The target is an Rrf2 family transcriptional regulator from Desulfovibrionaceae.

Target sequence: MKLTTRSRYGTRMILDMALHGQNGPVRIKDIAARQGVSVKYLEKLVRDLKEAGFVRSRRGPRGGHELDKPLDAISVGAIVRALEGDLSLVECADEAGPCPRQADCLTRGVWMEAARAMHEKLDSITLADLVAGATGCALGANAEPVAI

Starting binder sequence: GSSISAFDILDKLLDAFNDFQDIFDEINDAAKKDGDDDDDAEEKAKKAFEDFEEAFDKILEKFFS

The two are predicted to dock like this:
């Protein structure tokens, strides 16, 4: 099962909040403009991210949305699972019925190990890592970092 | 990498995940359909994961180096 545009724009939305939220909550309309998607689409995603505990909302004229976890506690894998639900690499590992060829399904262990390893890889990247890389390259305090 | 944005890196990491998922689905479909040569399916899955890991790590190297 493949990751959808929910994962793409959900992870981009959280990163946008991390990068643009230094002076307070970020408005969805500003995220939508930067990311090139509709406000209505992002409102659906933010609801899911709030339910998962990644985002909180602030009311009022200076309101908006902000991250509700430290940057080093938010992995790319965690965001993906919150938006896509429980993902499975193989059909027989996911559904209620047993694999019809369970006696011959010697590779089921391999599929489950591969799925675990893939999610571990996505979990190795935190928002803190992405912000650190972006600040050094794209969003650093200076427009052009000094050559090392 | 100084021209690659963090948003582009996210896109590339998710694309690498989906590319691996496609290969994995093909291996699983072949094994499920015929039920033969579980060793072949295991070796293909291992190779596909190694390729995914390499692609994933290269993306990160470009961004953080």
């Amino acid at each position: 099962m493949k990751l959808t545009t929910r994962s793409r724009y959900g992870t981009r939305m959280i990163l946008d909040m991390a990068l643009h939220g230094q002076n307070g909550p970020v408005r969805i309309k500003d995220i939508a403009a930067r990311q090139g998607v509709s406000v209505k689409y992002l409102e659906k995603l933010v609801r899911d991210l709030k339910e998962a505990g990644f985002v909180r909302s602030r009311r009022g004229p200076r309101g908006g949305h902000e991250l509700d976890k430290p940057l080093d506690a938010i992995s790319v894998g965690a965001i993906v699972r919150a938006l896509e639900g429980d993902l499975s690499l193989v059909e027989c590992a996911d559904e209620a019925g047993p694999c019809p060829r369970q006696a011959d399904c010697l590779t089921r262990g391999v599929w489950m190990e591969a799925a675990r390893a893939m999610h571990e890889k996505l979990d190795s990247i935190t928002l803190a890592d992405l912000v650190a890389g972006a600040t050094g390259c794209a969003l650093g305090a200076n427009a052009e970092p000094v050559a090392i | 990498g100084s021209s690659i944005s963090a948003f582009d890196i996210l896109d590339k990491l998710l694309d690498a995940f989906n590319d691996f998922q496609d290969i994995f689905d093909e291996i699983n479909d072949a094994a499920k359909k015929d039920g033969d040569d579980d060793d072949d399916a295991e070796e293909k899955a291992k190779k596909a994961f190694e390729d995914f890991e390499e692609a994933f790590d290269k993306i990160l190297e470009k961004f953080f180096s």

All structures and binding outcomes described here are computed predictions, and none has been measured.

## Design 1

Is F7K/L10A/A41S/D57N harmful or helpful to the starting binder? Very harmful, according to the prediction.

In the starting binder, F7 lies against target R12, L15, D16, L19 and Q35, and L10 against target T11, R12 and V76. The variant cannot be placed reliably on the target. Losing these hydrophobic side chains is a plausible cause, although D57N also removes the charge that pairs with target K121. The starting binder remains the parent, the best design so far and the basis for the next.

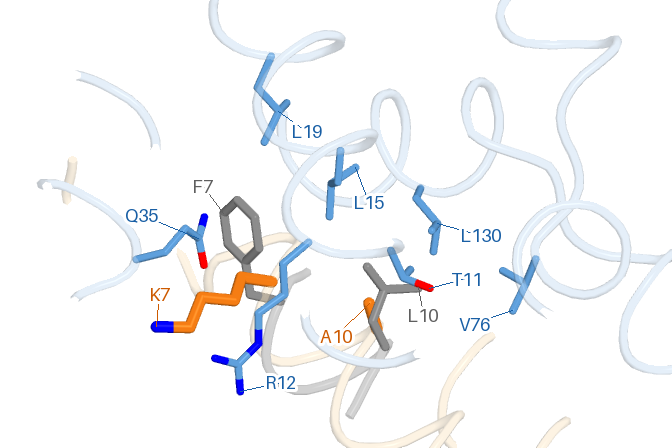
Binder mutations F7K/L10A near target T11, R12, L15 and V76, with old side chains gray, new ones orange and target residues blue. Only one of the repeated predictions is pictured each time, with dashes for its possible hydrogen bonds; some don't hold up in repeat predictions, and the text doesn't count them.

## Design 2

Would one anticipate F7I/F20M/I27T/A31D to bind less well than the parent? Yes, weaker binding is predicted.

Binder I7 reaches only target R12, giving up the rest of the surface that the phenyl ring covers. Binder M20 and T27 still meet target M118 and W111, respectively, and D31 makes no lasting contact. The missing ring at position 7 is thus the leading suspect, and the parent stays.

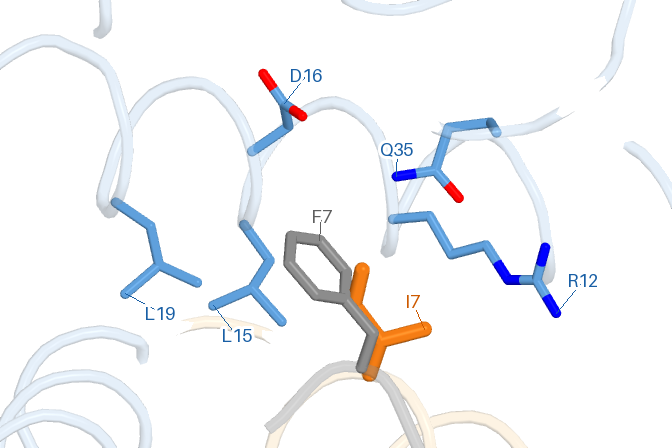
F7I beside target R12, L15, D16, L19 and Q35.

## Design 3

Is F7Y/N28Y/F49I/F56W likely to harm binding? No, it is predicted to help, and this design becomes the parent.

Binder Y7 preserves the ring's packing and adds a hydrogen bond to target D16. Binder Y28 rests on target V90 and W111 without the asparagine's hydrogen bond, while I49 trades target A117 and M118 for E113 and A114. Binder W56 hydrogen-bonds to the backbone of target K121. Rings bearing a polar group may suit these partly polar surfaces, but no single mutation can be credited.

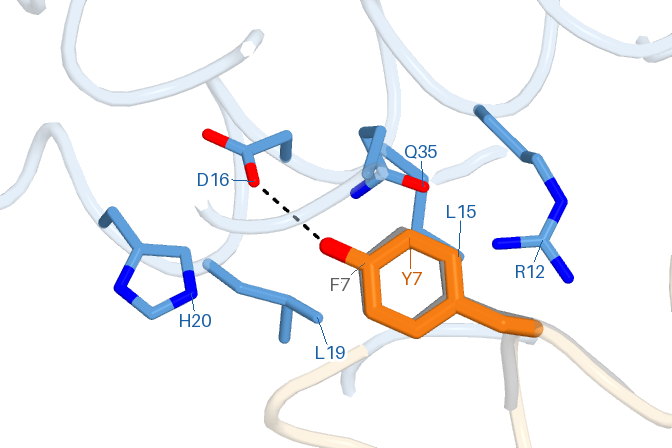
F7Y among target R12, L15, D16, L19 and Q35.

## Design 4

How does F17T/D38P stack up against the parent? Ahead of it in predicted binding, so both mutations carry forward.

The smaller T17 keeps the binder's contacts with target L3 and M118 but loses L122. Binder P38 touches target L106, whereas the parent's aspartate has no stable partner. Proline often suits the beginning of a helix, and threonine may ease crowding; either could explain the gain.

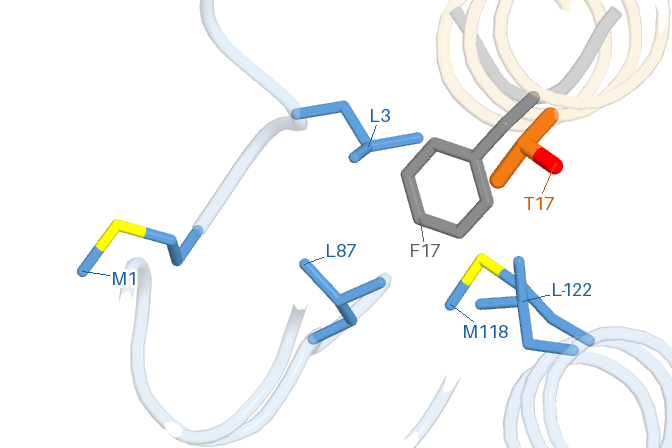
F17T near target L3, M118 and L122.

## Design 5

Will the target be bound less tightly after Q21D/K46L/D57Q/F64K? Yes, less tightly in the model, and the parent is retained.

Binder Q21 hydrogen-bonds to the backbone of target M1 and L3 and reaches L89 and M118. The shorter D21 engages only target M1 and K2. The binder also loses D57's salt bridge to target K121 and F64's packing against target I125, D129 and G133, so the blame may be shared.

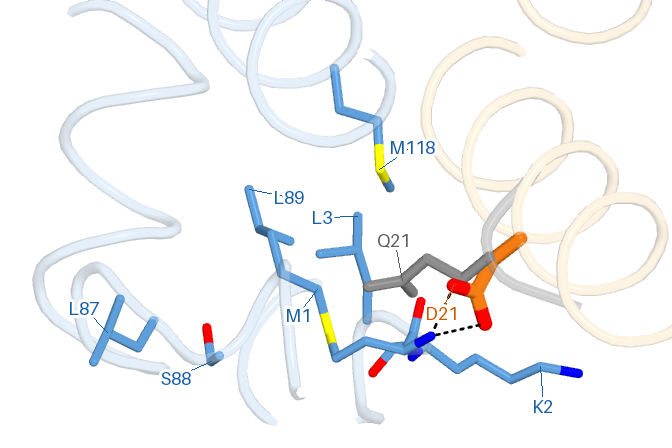
Q21D with target M1, K2, L3, L89 and M118.

## Design 6

What is the verdict on L10D/E53P: tighter, looser or the same? Far looser, by prediction, so neither mutation is kept.

No dependable bound structure emerges. Aspartate puts a charge where binder L10 nestles against target T11, R12 and V76, which is probably costly. Proline replaces binder E53, a neighbor of target K121, and may also distort the second helix.

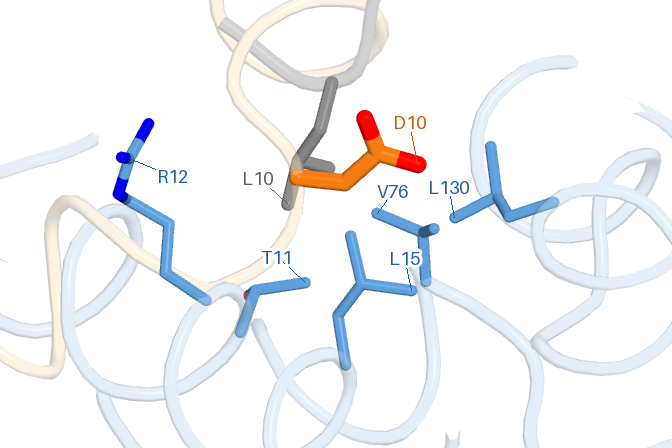
L10D, overlaid on the parent's pose, near target T11, R12 and V76.

## Design 7

Does L10D/W56Y harm or help? It apparently does great harm to predicted binding, and the parent stands.

Again the model finds no convincing placement. Binder W56 lies on target K121 and L122 in the parent, and tyrosine is a fairly conservative replacement. The recurrence of L10D points to position 10 needing a hydrophobic side chain, though that mutation is not tested alone.

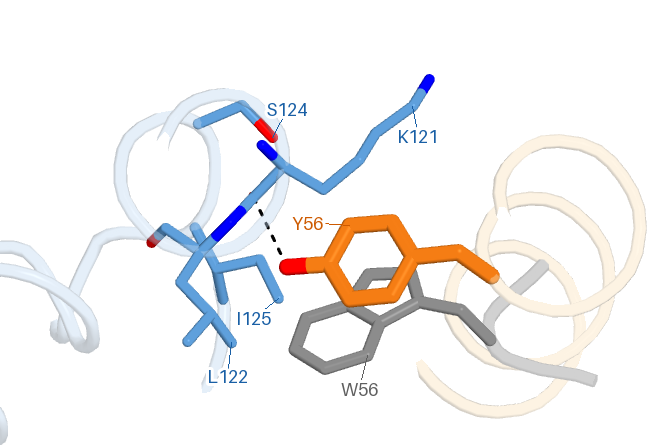
W56Y beside target K121, L122, S124 and I125.

## Design 8

Should one expect L13Y/D15Y/D25E/K46A to bind less well than the parent? Yes, much weaker binding is expected, and the design is dropped.

The salt bridges from binder D15 to target R8 and from binder D25 to target K2 both disappear, even though E25 keeps its charge. Binder Y13 still meets target I125, and position 46 has little contact to lose. The basic residues near the target's N-terminus seem to need well-placed acidic partners.

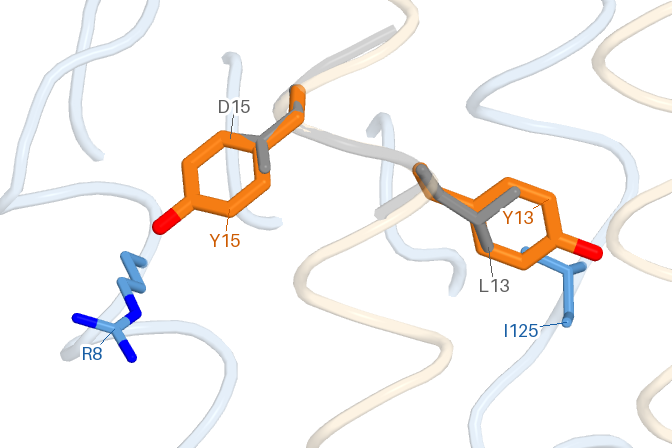
L13Y/D15Y with target R8 and I125.

## Design 9

Is L10W/D22K likely to be harmful? Yes, the prediction is unfavorable, leaving the parent in place.

Binder W10 is accommodated, touching target T11 and V76 and hydrogen-bonding to the backbone of S7 and R8. Target K2, however, loses its salt bridges to binder positions 22 and 25. The charge reversal may be responsible, though tryptophan's bulk could contribute.

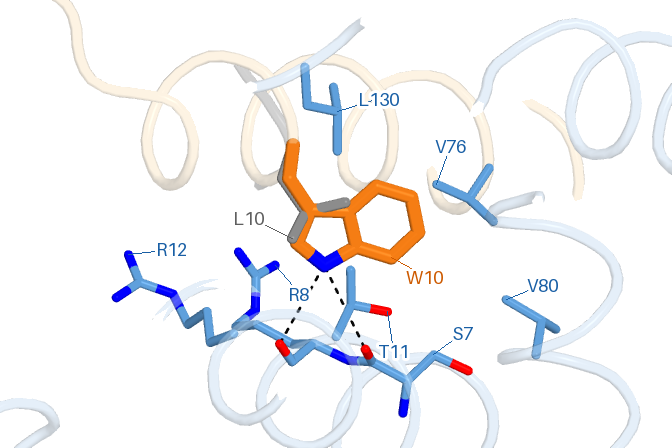
L10W among target S7, R8, T11, R12 and V76.

## Design 10

How does D11N/L14E/T17I/Q21T compare with the parent? It falls behind in modelled binding and is set aside.

Binder N11 offers a hydrogen bond to target R12 in place of salt bridges to R8 and R12. Binder E14 pairs with target R8, but the leucine's packing and binder D15's bridge are lost. Binder T21 reaches only target M1. Any benefit from binder I17 touching target L122 appears outweighed.

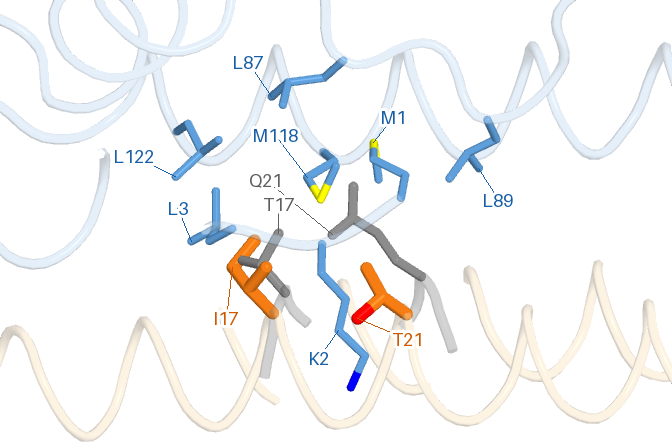
Q21T/T17I near target M1, L3, L89, M118 and L122.

## Design 11

Will the target be held less tightly after F24I/A41T/F63Y? No, more tightly, the model predicts, and this becomes the parent.

Binder I24 retains the contacts with target L89, W111 and A114. Binder T41 settles against target T107 and W111, where alanine has no steady contact, while Y63 largely withdraws from target L130, G133 and A134. Fuller packing around target W111 is an attractive explanation, but the mutations are not tested separately.

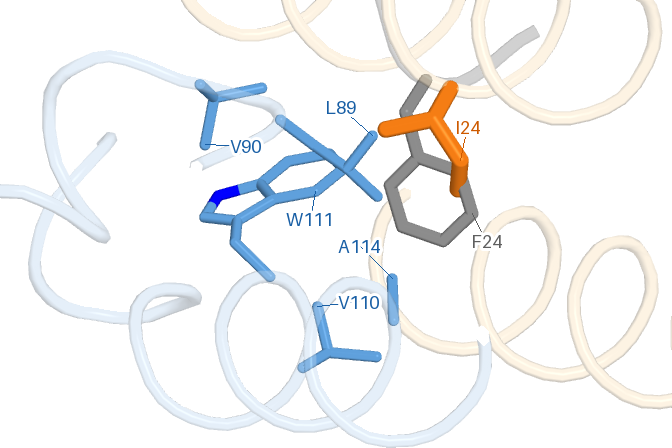
F24I beside target L89, W111 and A114.

## Design 12

Does S3I/Y28V/E53M/F64S give tighter, looser or unchanged binding? Looser, as computed, so the parent remains.

Binder V28 exchanges target V90 for T107, and nearby binder I27 and T41 both lose touch with target W111. Binder S64 abandons the patch around target I125, while positions 3 and 53 change little in their contacts. The large ring at position 28 may help organize the packing around target W111.

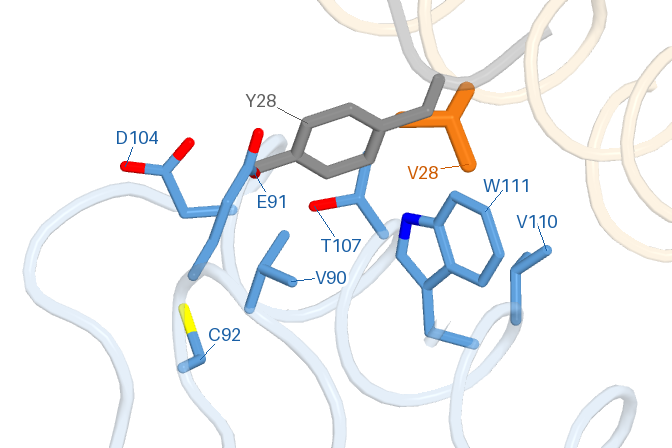
Y28V near target V90, T107 and W111.

## Design 13

Is F20K/Q21W/E53N harmful or helpful? Harmful, going by the prediction, and it is not carried forward.

Binder F20 covers target L89, A114 and M118, whereas K20 only hydrogen-bonds to the A114 backbone. Binder W21 spreads over more surface but loses glutamine's hydrogen bond to target L3, and N53 still meets target K121. The broader contact seemingly fails to repay that lost bond and a charge on a hydrophobic patch.

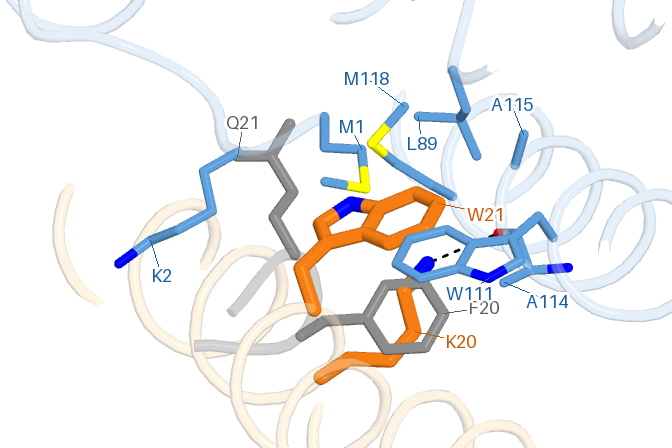
Q21W/F20K with target K2, L89, W111, A114 and M118.

## Design 14

Would one anticipate weaker binding from A6F/L13M/D15Y/I24L? Yes, it is predicted to be weaker, and the parent is kept.

Binder M13 and L24 preserve their predecessors' contacts. Binder F6 lies on target L19 and A134 instead of L15 and L130, perhaps because it cannot fit where alanine does. D15Y again removes a salt bridge to target R8, strengthening the suspicion that this acid matters.

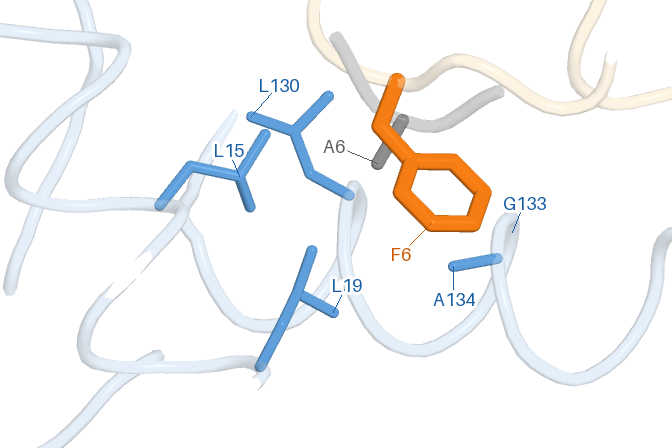
A6F among target L15, L19, L130 and A134.

## Design 15

Is A6D/Q21N/I49E/E61V likely to hurt binding? Yes, the model suggests so, and the parent is unchanged.

Binder D6 leaves target L15 and L130, and E49 moves from target E113 and A114 to A117. Binder N21 touches only target M1, apparently too short to bond to the L3 backbone. Position 61 stays out of contact. The whole binder also shifts, making individual effects hard to separate.

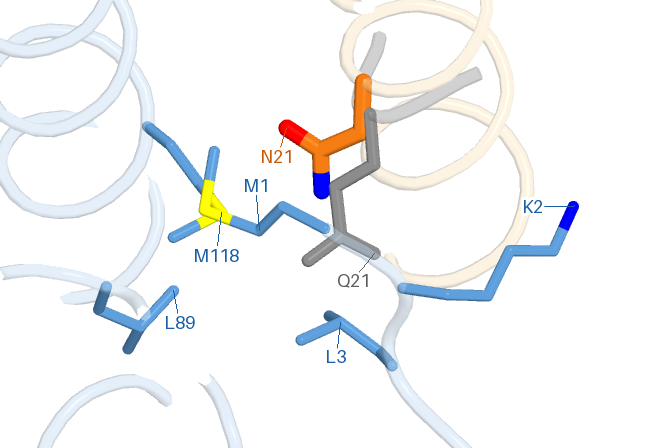
Q21N near target M1, K2, L3, L89 and M118.

## Design 16

How does K62E/F64R stack up against the parent? Roughly level in predicted binding, so the parent stays.

Binder position 62 has no stable target partner either way. R64 gives up the phenyl ring's contacts with target I125, D129, L130 and G133, while binder Y63 gains a hydrogen bond to the target L130 backbone. Either that compensates or F64 contributes little, which cautions against blaming position 64 for earlier setbacks.

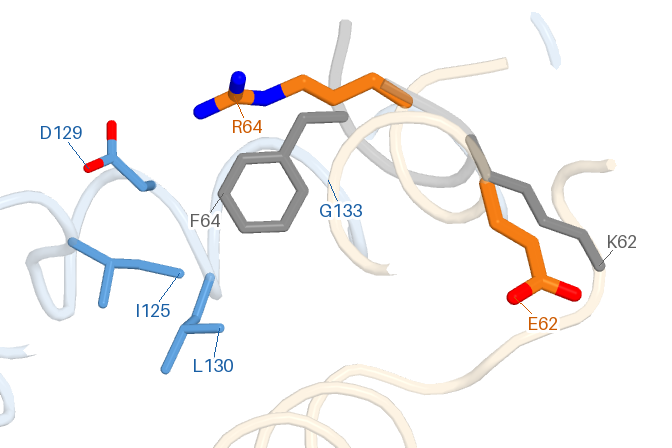
F64R/K62E with target I125, D129, L130 and G133.

## Design 17

Will the target be bound less tightly after F20D/F52M/W56D? Yes, far less tightly by prediction, and the mutations are discarded.

In the parent, these aromatic residues together cover target L89, A114, M118, K121, L122 and I125. Binder D20 retains only target M118, M52 has no lasting contact, and D56 engages only target K121. Its new salt bridge there is probably poor compensation for so much hydrophobic packing.

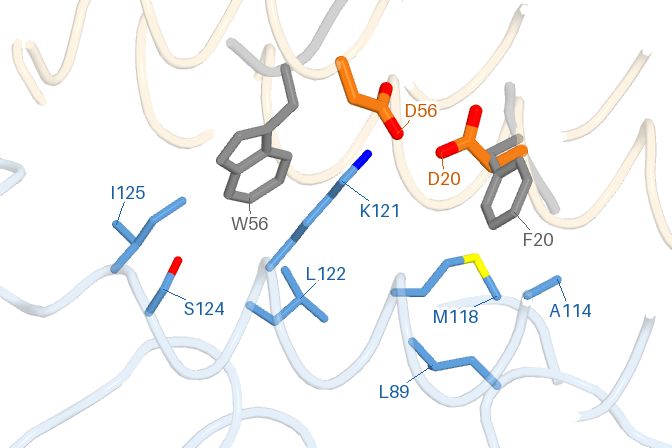
W56D/F20D near target L89, A114, M118, K121, L122 and I125.

## What this target wants

Design 11 is the best overall, with far better predicted binding than the starting binder. It carries F7Y/F17T/F24I/N28Y/D38P/A41T/F49I/F56W/F63Y.

Final binder sequence: GSSISAYDILDKLLDATNDFQDIIDEIYDAAKKDGDDPDDTEEKAKKAIEDFEEAWDKILEKYFS

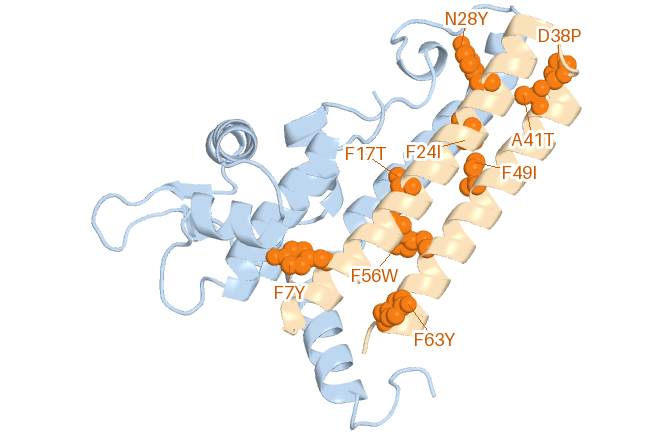
The final complex, with the target pale blue, the binder pale orange and side chains that differ from the start as orange spheres.

Because mutations always come in groups, preferences at single positions are inferences. Early in the binder's first helix, the predictions favor a small residue at 6, an aromatic ring at 7 against target R12, L15, D16 and L19, and leucine at 10 beside target V76. They favor aspartates at binder 11 and 15 for target R8, with 11 also reaching R12, and at 22 and 25 for target K2. Glutamine at 21 seems to have the length and chemistry to bond to the target L3 backbone.

Elsewhere, the predictions favor close, largely hydrophobic packing: binder I24, I27, Y28 and T41 around target W111, and binder F20, F52 and W56 along the target surface from A114 to I125. Bigger is not always better, since improved designs carry smaller residues at 17, 24 and 49, and binder positions 62 and 64 appear tolerant of change.

The changes to avoid, on these predictions, are placing charges at binder 7, 10, 20 or 56, removing the acids that face target K2, R8 and R12, and shortening or enlarging binder Q21.